# Mutating a minibinder against lipoprotein Spr

The target is lipoprotein Spr from Sphingobacteriaceae, possibly a single domain of it.

Target sequence: MLKSVLLIALLCLGLKGWAQEKTPFAPVDQKDMKKVLQLAEQDSLSRKYFTHLLGVPVNFNANLKLYDFIQEWMGTPYRFGGDSKGGIDCSRFVNRAYEFVYDSVLGGKTSRGIYKELTEIVSTDELKEGDFVFFKIGRRYISHIGIYLGDNKFVHASRSEGVTISDLNEPYWKRYFYKAGRLIGQYF

The starting design is a helical minibinder of 93 residues: DLLKYILQVLARHWTPENRKLIVKVIANAIYDEVGIELDDEEGERLVARIMKIYKRQLYSREEFERKVRKAFREGAGEDDEEKIKKFVSLVYD

Backbone model:
């Protein structure tokens, strides 16, 4: 926050240069600066809140829309084929998250459909926020999917816990982990 | 770096309540840092297109630059490659 506040002030000073008289927009004034700083402070508080709540480092590069989505859906019970706050399954959760957070329509595809049709494979050491994590839970085919958050954490609709954050290094998830993937045509 | 962070903050708060503020801030930053002069209509169109790009945040540098170039062309009729690349450098790198 303090670094951002100082940098915003420097930007606003640059905006008030002599050349401002040639633009149809009035210069950014102190009232405008206060409002921008207020918005930035809200984001900083949200990052601290989510870091504390979720145990995931939510730095300034993190997409706060993803964390807003997670908070809204956290604890939603699992329901096979479910697509509501009353119950949601793993692939429906990912579909909704991508549409809300990334404005990306996954077509209602299942975990297997997303893997086969929409995904390029990434190595686990190249995982980034937003990447898919795929699992074969007691099956020879992909049966579960989540969204990677960083620091080996992922968010998903768990059959036992509903929408929750889990750790790829926990024995259960490590045992059933299959592949990581990224939506085709998207880069970081 | 500063403009990159500010755009991310403003994009998250891109609502009707904040629209005038955000357009004003970003249009002035574009003029001051990149030298592209915008009238009211150009500023509204360009900033709205930039905010739409920031909604996804999953673009490679190359794809982001392509989308920004399209936004400048369609929103403000701006084709100056050097100015557009400067904007991309300030907000992506």
């Amino acid at each position: 926050m303090l670094k951002s506040v100082l940098l915003i002030a420097l930007l606003c000073l640059g905006l008030k240069g002599w050349a401002q008289e040639k633009t149809p927009f009035a210069p950014v004034d102190q009232k405008d600066m206060k409002k921008v700083l207020q918005l930035a402070e809200q984001d900083s508080l949200s990052r601290k809140y989510f870091t504390h709540l979720l145990g995931v480092p939510v730095n300034f590069n993190a997409n706060l829309k993803l964390y807003d989505f997670i908070q809204e859906w956290m604890g939603t019970p699992y329901r096979f084929g479910g697509d509501s706050k009353g119950g949601i399954d793993c692939s429906r959760f990912v579909n909704r998250a991508y549409e809300f957070v990334y404005d990306s329509v996954l077509g209602g595809k299942t975990s297997r459909g997303i893997y086969k049709e929409l995904t390029e494979i990434v190595s686990t050491d190249e995982l980034k926020e937003g990447d898919f994590v795929f699992f074969k839970i007691g099956r020879r085919y992909i049966s579960h999917i989540g969204i990677y958050l960083g620091d080996n954490k992922f968010v998903h609709a768990s059959r036992s816990e509903g929408v929750t954050i889990s750790d790829l290094n926990e024995p259960y998830w490590k045992r059933y982990f299959y592949k990581a993937g990224r939506l085709i045509g998207q880069y970081f | 770096d500063l403009l990159k962070y500010i755009l991310q903050v403003l994009a998250r708060h891109w609502t009707p309540e904040n629209r005038k503020l955000i357009v004003k801030v970003i249009a002035n930053a574009i003029y001051d840092e990149v030298g592209i002069e915008l009238d009211d209509e150009e500023g509204e169109r360009l900033v709205a297109r930039i905010m739409k790009i920031y909604k996804r945040q999953l673009y490679s540098r190359e794809e982001f630059e392509r989308k920004v170039r399209k936004a400048f062309r369609e929103g403000a009729g701006e084709d100056d490659e050097e100015k557009i690349k400067k904007f991309v450098s300030l907000v992506y790198d």

The site combines helices and loops. Binder helix 1 lies against target L39, A40, D43 and F60, helix 2 against target F25, D32 and V36, and the end of helix 3 near target Y102 and D103. Every structure and binding outcome here is computed, not measured.

## R12N, A27S and E78V

With R12N, A27S and E78V, the design is predicted to bind about as well as the start. In helix 1, R12 forms salt bridges with target D43 and D68, whereas N12 offers a hydrogen bond to D43. S27 rests on target F25 as alanine did, and loop position 78 makes no lasting contact.

The pose shifts and binder R56 gains a salt bridge to target D103, which may offset the loss. The start remains the running best.

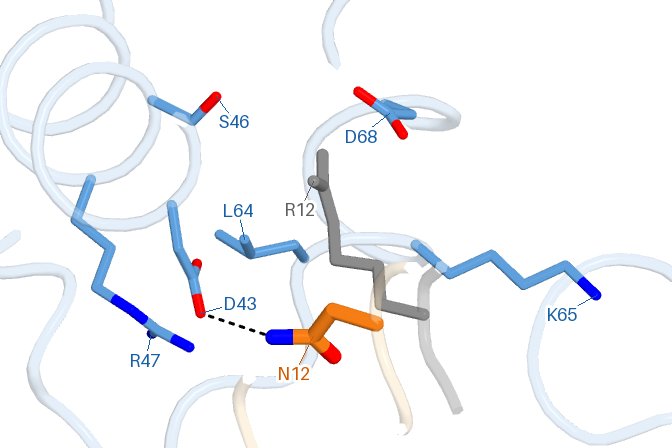
R12N near target D43, L64 and D68, with the old side chain gray, the new one orange and target residues blue. In every panel, a dashed line is a polar contact in that particular model; the text goes by what most predictions agree on, which may be fewer bonds.

## H13R, L21F and D40R

Introduced together, H13R, L21F and D40R improve predicted binding. In helix 1, R13 turns histidine's hydrogen bond with target D43 into a salt bridge and also hydrogen-bonds to target Q42. In helix 2, F21 sets a larger hydrophobic side chain against the same target D32, K35 and V36. In helix 3, R40 lies on target F25, which aspartate only grazed.

Any of these could contribute, and all three are carried forward.

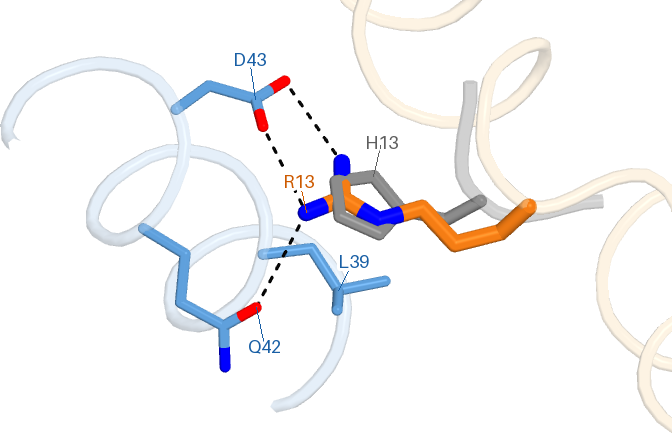
H13R beside target L39, Q42 and D43.

## L38D

L38D likely makes a far looser binder than the running best, and no reliable pose emerges. Loop residue L38 only brushes target T23, P24 and F25, so lost contacts hardly explain the drop. Leucine may support the binder's own fold in a way that charged aspartate cannot.

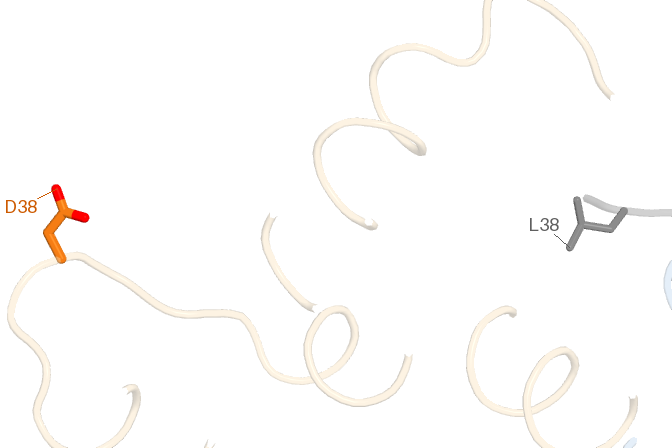
L38D, with the mutant laid onto the earlier design's pose and no target residue near enough to draw.

## Q8F, R13H and L58Y

The computed verdict on Q8F, R13H and L58Y is destabilizing for binding. In helix 1, F8 touches target F60 and N61 but cannot reproduce glutamine's hydrogen bond to the F60 backbone. H13 gives up the salt bridge to target D43. In the loop after helix 3, Y58 meets target F188 in place of leucine's partners Y98, Y102 and L183.

Binder R12 also ends up near the like charge of target R47. The blame cannot be assigned to one mutation.

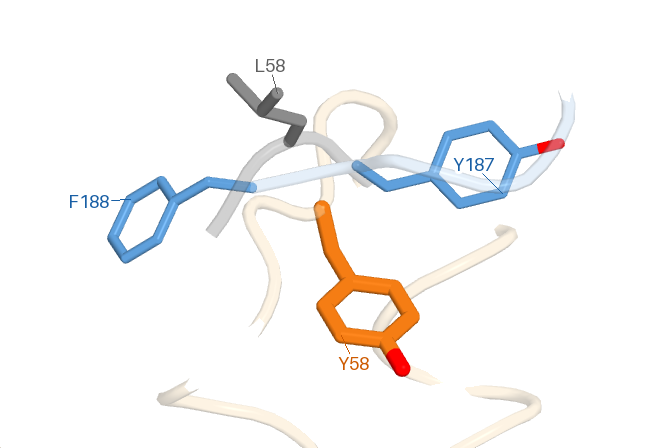
L58Y near target Y187 and F188, with the old binder laid onto the new pose.

## V23A, K55R and E63Q

V23A, K55R and E63Q bring a probable improvement in modelled binding. In helix 3, R55 stays near the positive target K65, as lysine did, but adds a salt bridge to target D103. A23 in helix 2 still touches target F25, and position 63 in helix 4 still just skims target G185.

The salt bridge is a plausible cause, though it is not tested alone. This mutant becomes the running best.

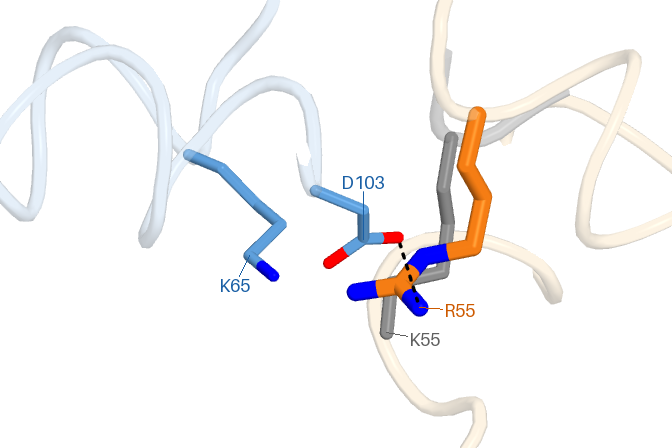
K55R with target K65 and D103.

## Y5F, R12N and E44F

With Y5F, R12N and E44F, the design is predicted to bind more loosely. N12 exchanges the salt bridges to target D43 and D68 for a hydrogen bond to target N63. In helix 1, F5 meets target L37 and A40, where tyrosine has no stable contact in the running best. In helix 3, F44 lies on target F25 as glutamate did.

The lost charge pairing may matter, but R12N also appears in the earlier neutral mutant, so its cost is uncertain.

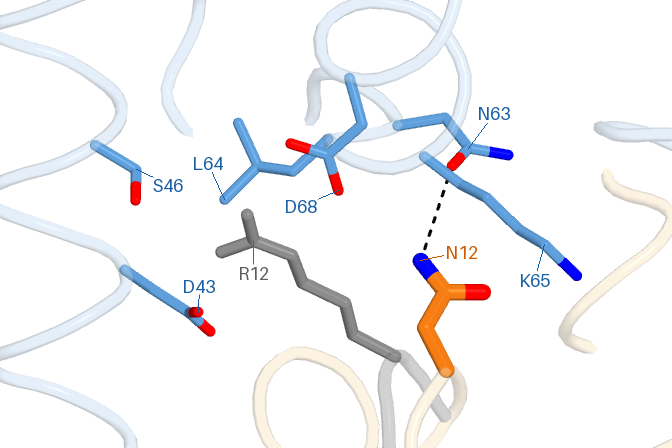
R12N among target D43, N63, K65 and D68.

## Q8Y, V9R and F21A

Combining Q8Y, V9R and F21A is a large setback for predicted binding, leaving no dependable pose. In the running best, Q8 hydrogen-bonds to the target F60 backbone, V9 sits against target L39 and A40, and F21 covers target D32, K35 and V36. A long, charged arginine probably suits valine's nonpolar patch poorly, and alanine removes most of F21's surface, but the effects cannot be separated.

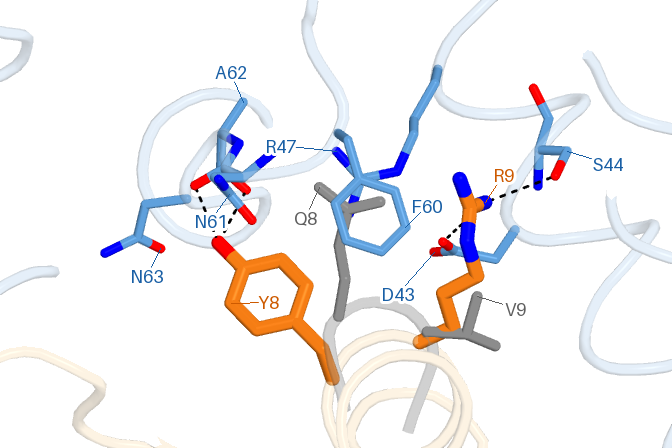
V9R and Q8Y near target D43, R47, F60 and N61.

## V25L

V25L likely makes the binder looser than the running best. In helix 2, leucine keeps valine's contact with target V36 and also reaches target V28, yet binder R13 loses its hydrogen bond to the target L39 backbone. The larger side chain may nudge the helices out of position, so extra contact need not mean a better fit.

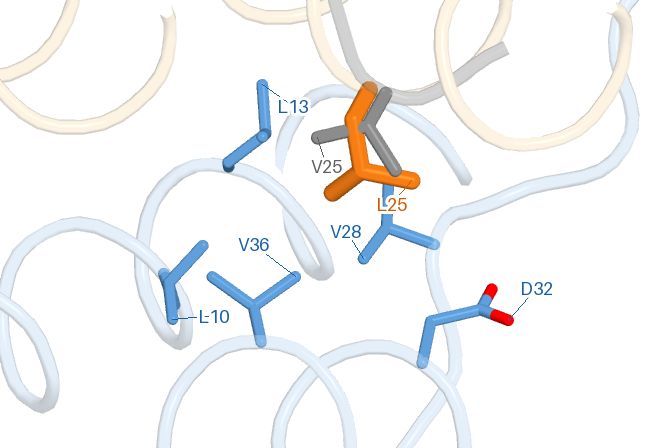
V25L near target V28, D32 and V36.

## I6Q

I6Q is computed to destabilize binding. Neither residue holds a lasting contact with the target from this helix 1 position, so the contacts offer no explanation. A polar side chain may disturb the binder's own hydrophobic packing.

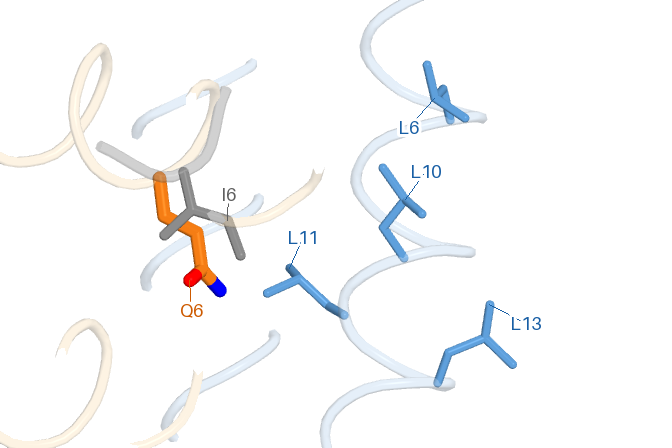
I6Q with target L6, L10, L11 and L13.

## A48P

A48P gives a probable gain in modelled binding. Position 48, in helix 3, has no persistent target contact before or after. Elsewhere, binder R12 gains a hydrogen bond to target S46, and binder R40 settles against target T23.

Proline lacks a backbone NH and often bends helices, so it may help indirectly by adjusting the binder's shape. A48P joins the running best.

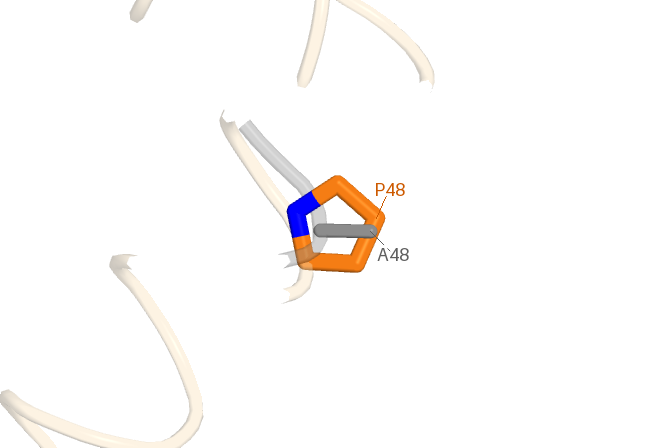
A48P, with no target residue close enough to draw.

## Q8N, L38I and D79V

Q8N, L38I and D79V together are predicted to loosen binding. In the running best, Q8 hydrogen-bonds to target R47 and the F60 backbone and rests against F60. N8 merely brushes target D43 and N61. In the loops, position 38 still grazes target F25 and position 79 has no regular partner, making Q8N the natural suspect.

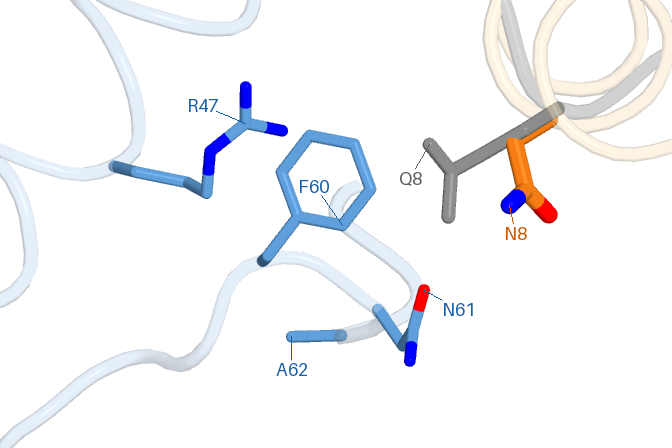
Q8N near target R47, F60 and N61.

## Q8N

Introduced alone, Q8N is a setback for predicted binding. The hydrogen bonds to target R47 and F60 disappear, leaving a faint touch on target D43. Asparagine carries the same amide as glutamine but is one methylene shorter, so the position appears to need reach as well as hydrogen bonding.

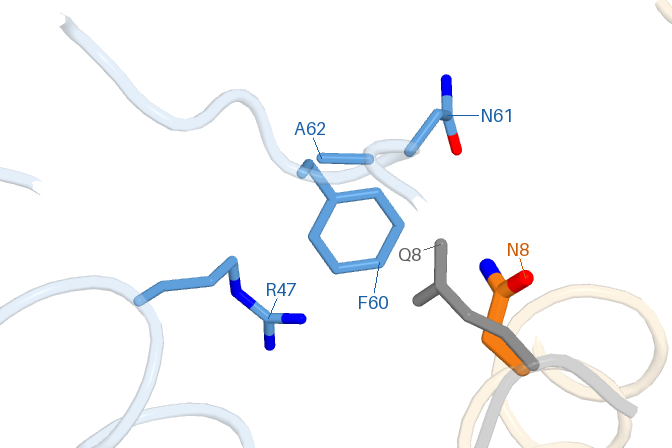
Q8N on its own, beside target R47, F60, N61 and A62.

## Y5I, D39Q and E44M

Y5I, D39Q and E44M likely make a much looser binder, with no trustworthy pose. In the running best, Y5 lies against target A40 and F60, loop residue D39 meets target K22, and E44 skims target F25. Losing the aromatic ring, or the negative charge beside a lysine, could each hurt, but neither is isolated.

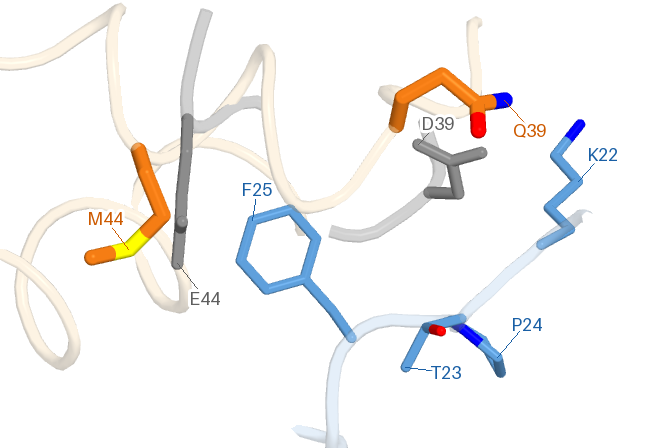
D39Q and E44M near target K22, P24 and F25, with the mutant laid onto the earlier design's pose.

## Y5F, A11K and E44F

The computed verdict on Y5F, A11K and E44F is strongly destabilizing for binding. F5 keeps target A40 but loses target F60. In helix 1, K11 grazes target N63 where alanine grazed target K65, and F44 makes fuller contact with target F25.

These small changes do not account for so large a drop. Y5F and E44F occur together in both mutants that carry them, so either could be harmful.

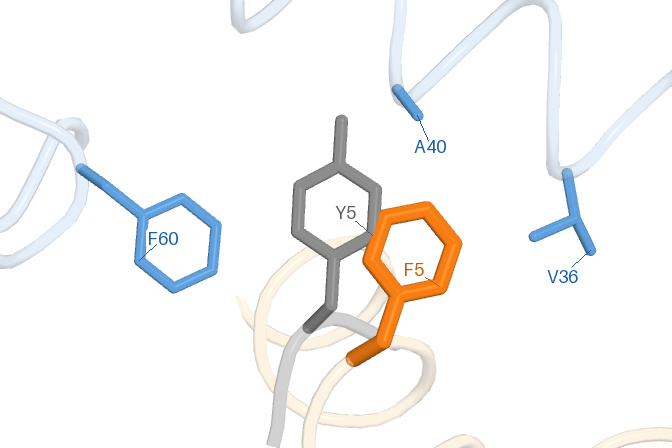
Y5F near target V36, A40 and F60.

## Q8N, Q57A and L58A

Q8N, Q57A and L58A probably impair modelled binding severely. N8 touches target F60 but again lacks glutamine's hydrogen bonds. In the loop after helix 3, A57 keeps target Y102 but loses the hydrogen bond to target N63, while A58 meets target R182 instead of Y98. The drop exceeds that of Q8N alone, suggesting that at least one of these loop side chains matters.

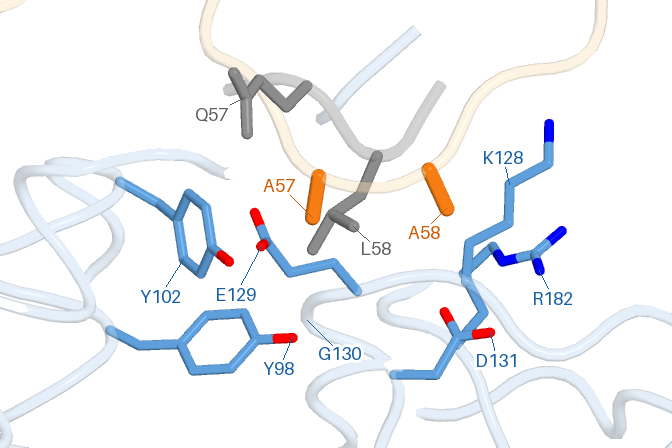
L58A and Q57A near target Y98, Y102 and R182.

## The resulting design

The best design overall is the A48P mutant, which also carries H13R, L21F, D40R, V23A, K55R and E63Q. It is predicted to bind far better than the start, with a confidently modelled interface.

Its sequence: DLLKYILQVLARRWTPENRKFIAKVIANAIYDEVGIELDREEGERLVPRIMKIYRRQLYSREQFERKVRKAFREGAGEDDEEKIKKFVSLVYD

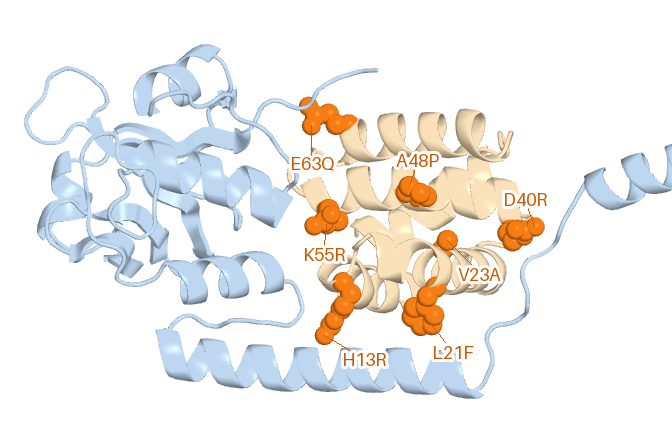
The final complex, with the target pale blue, the binder pale orange and side chains that differ from the start as orange spheres.

## What this target wants from a binder

The predictions favor arginines facing the target's acidic residues: binder R12 at target D43 and D68, R13 at D43, and R55 at D103. Binder K24 likewise pairs with target D32. Position 8 favors glutamine, long enough to hydrogen-bond to target R47 and the F60 backbone.

Hydrophobic contacts in the favored design come from binder Y5 and V9 around target L39, A40 and F60, binder F21 and V25 on target V36, and binder L58 on target Y98. Binder R40 lies along target T23 and F25, and binder Q57 hydrogen-bonds to target N63. Many of these residues are tested only in combination or not at all, so their individual worth is uncertain.

Single mutations give the clearest guidance. The predictions favor proline at binder position 48, and argue against shortening Q8, enlarging V25, making I6 polar or placing aspartate at 38. Residues with little or no target contact can still change predicted binding.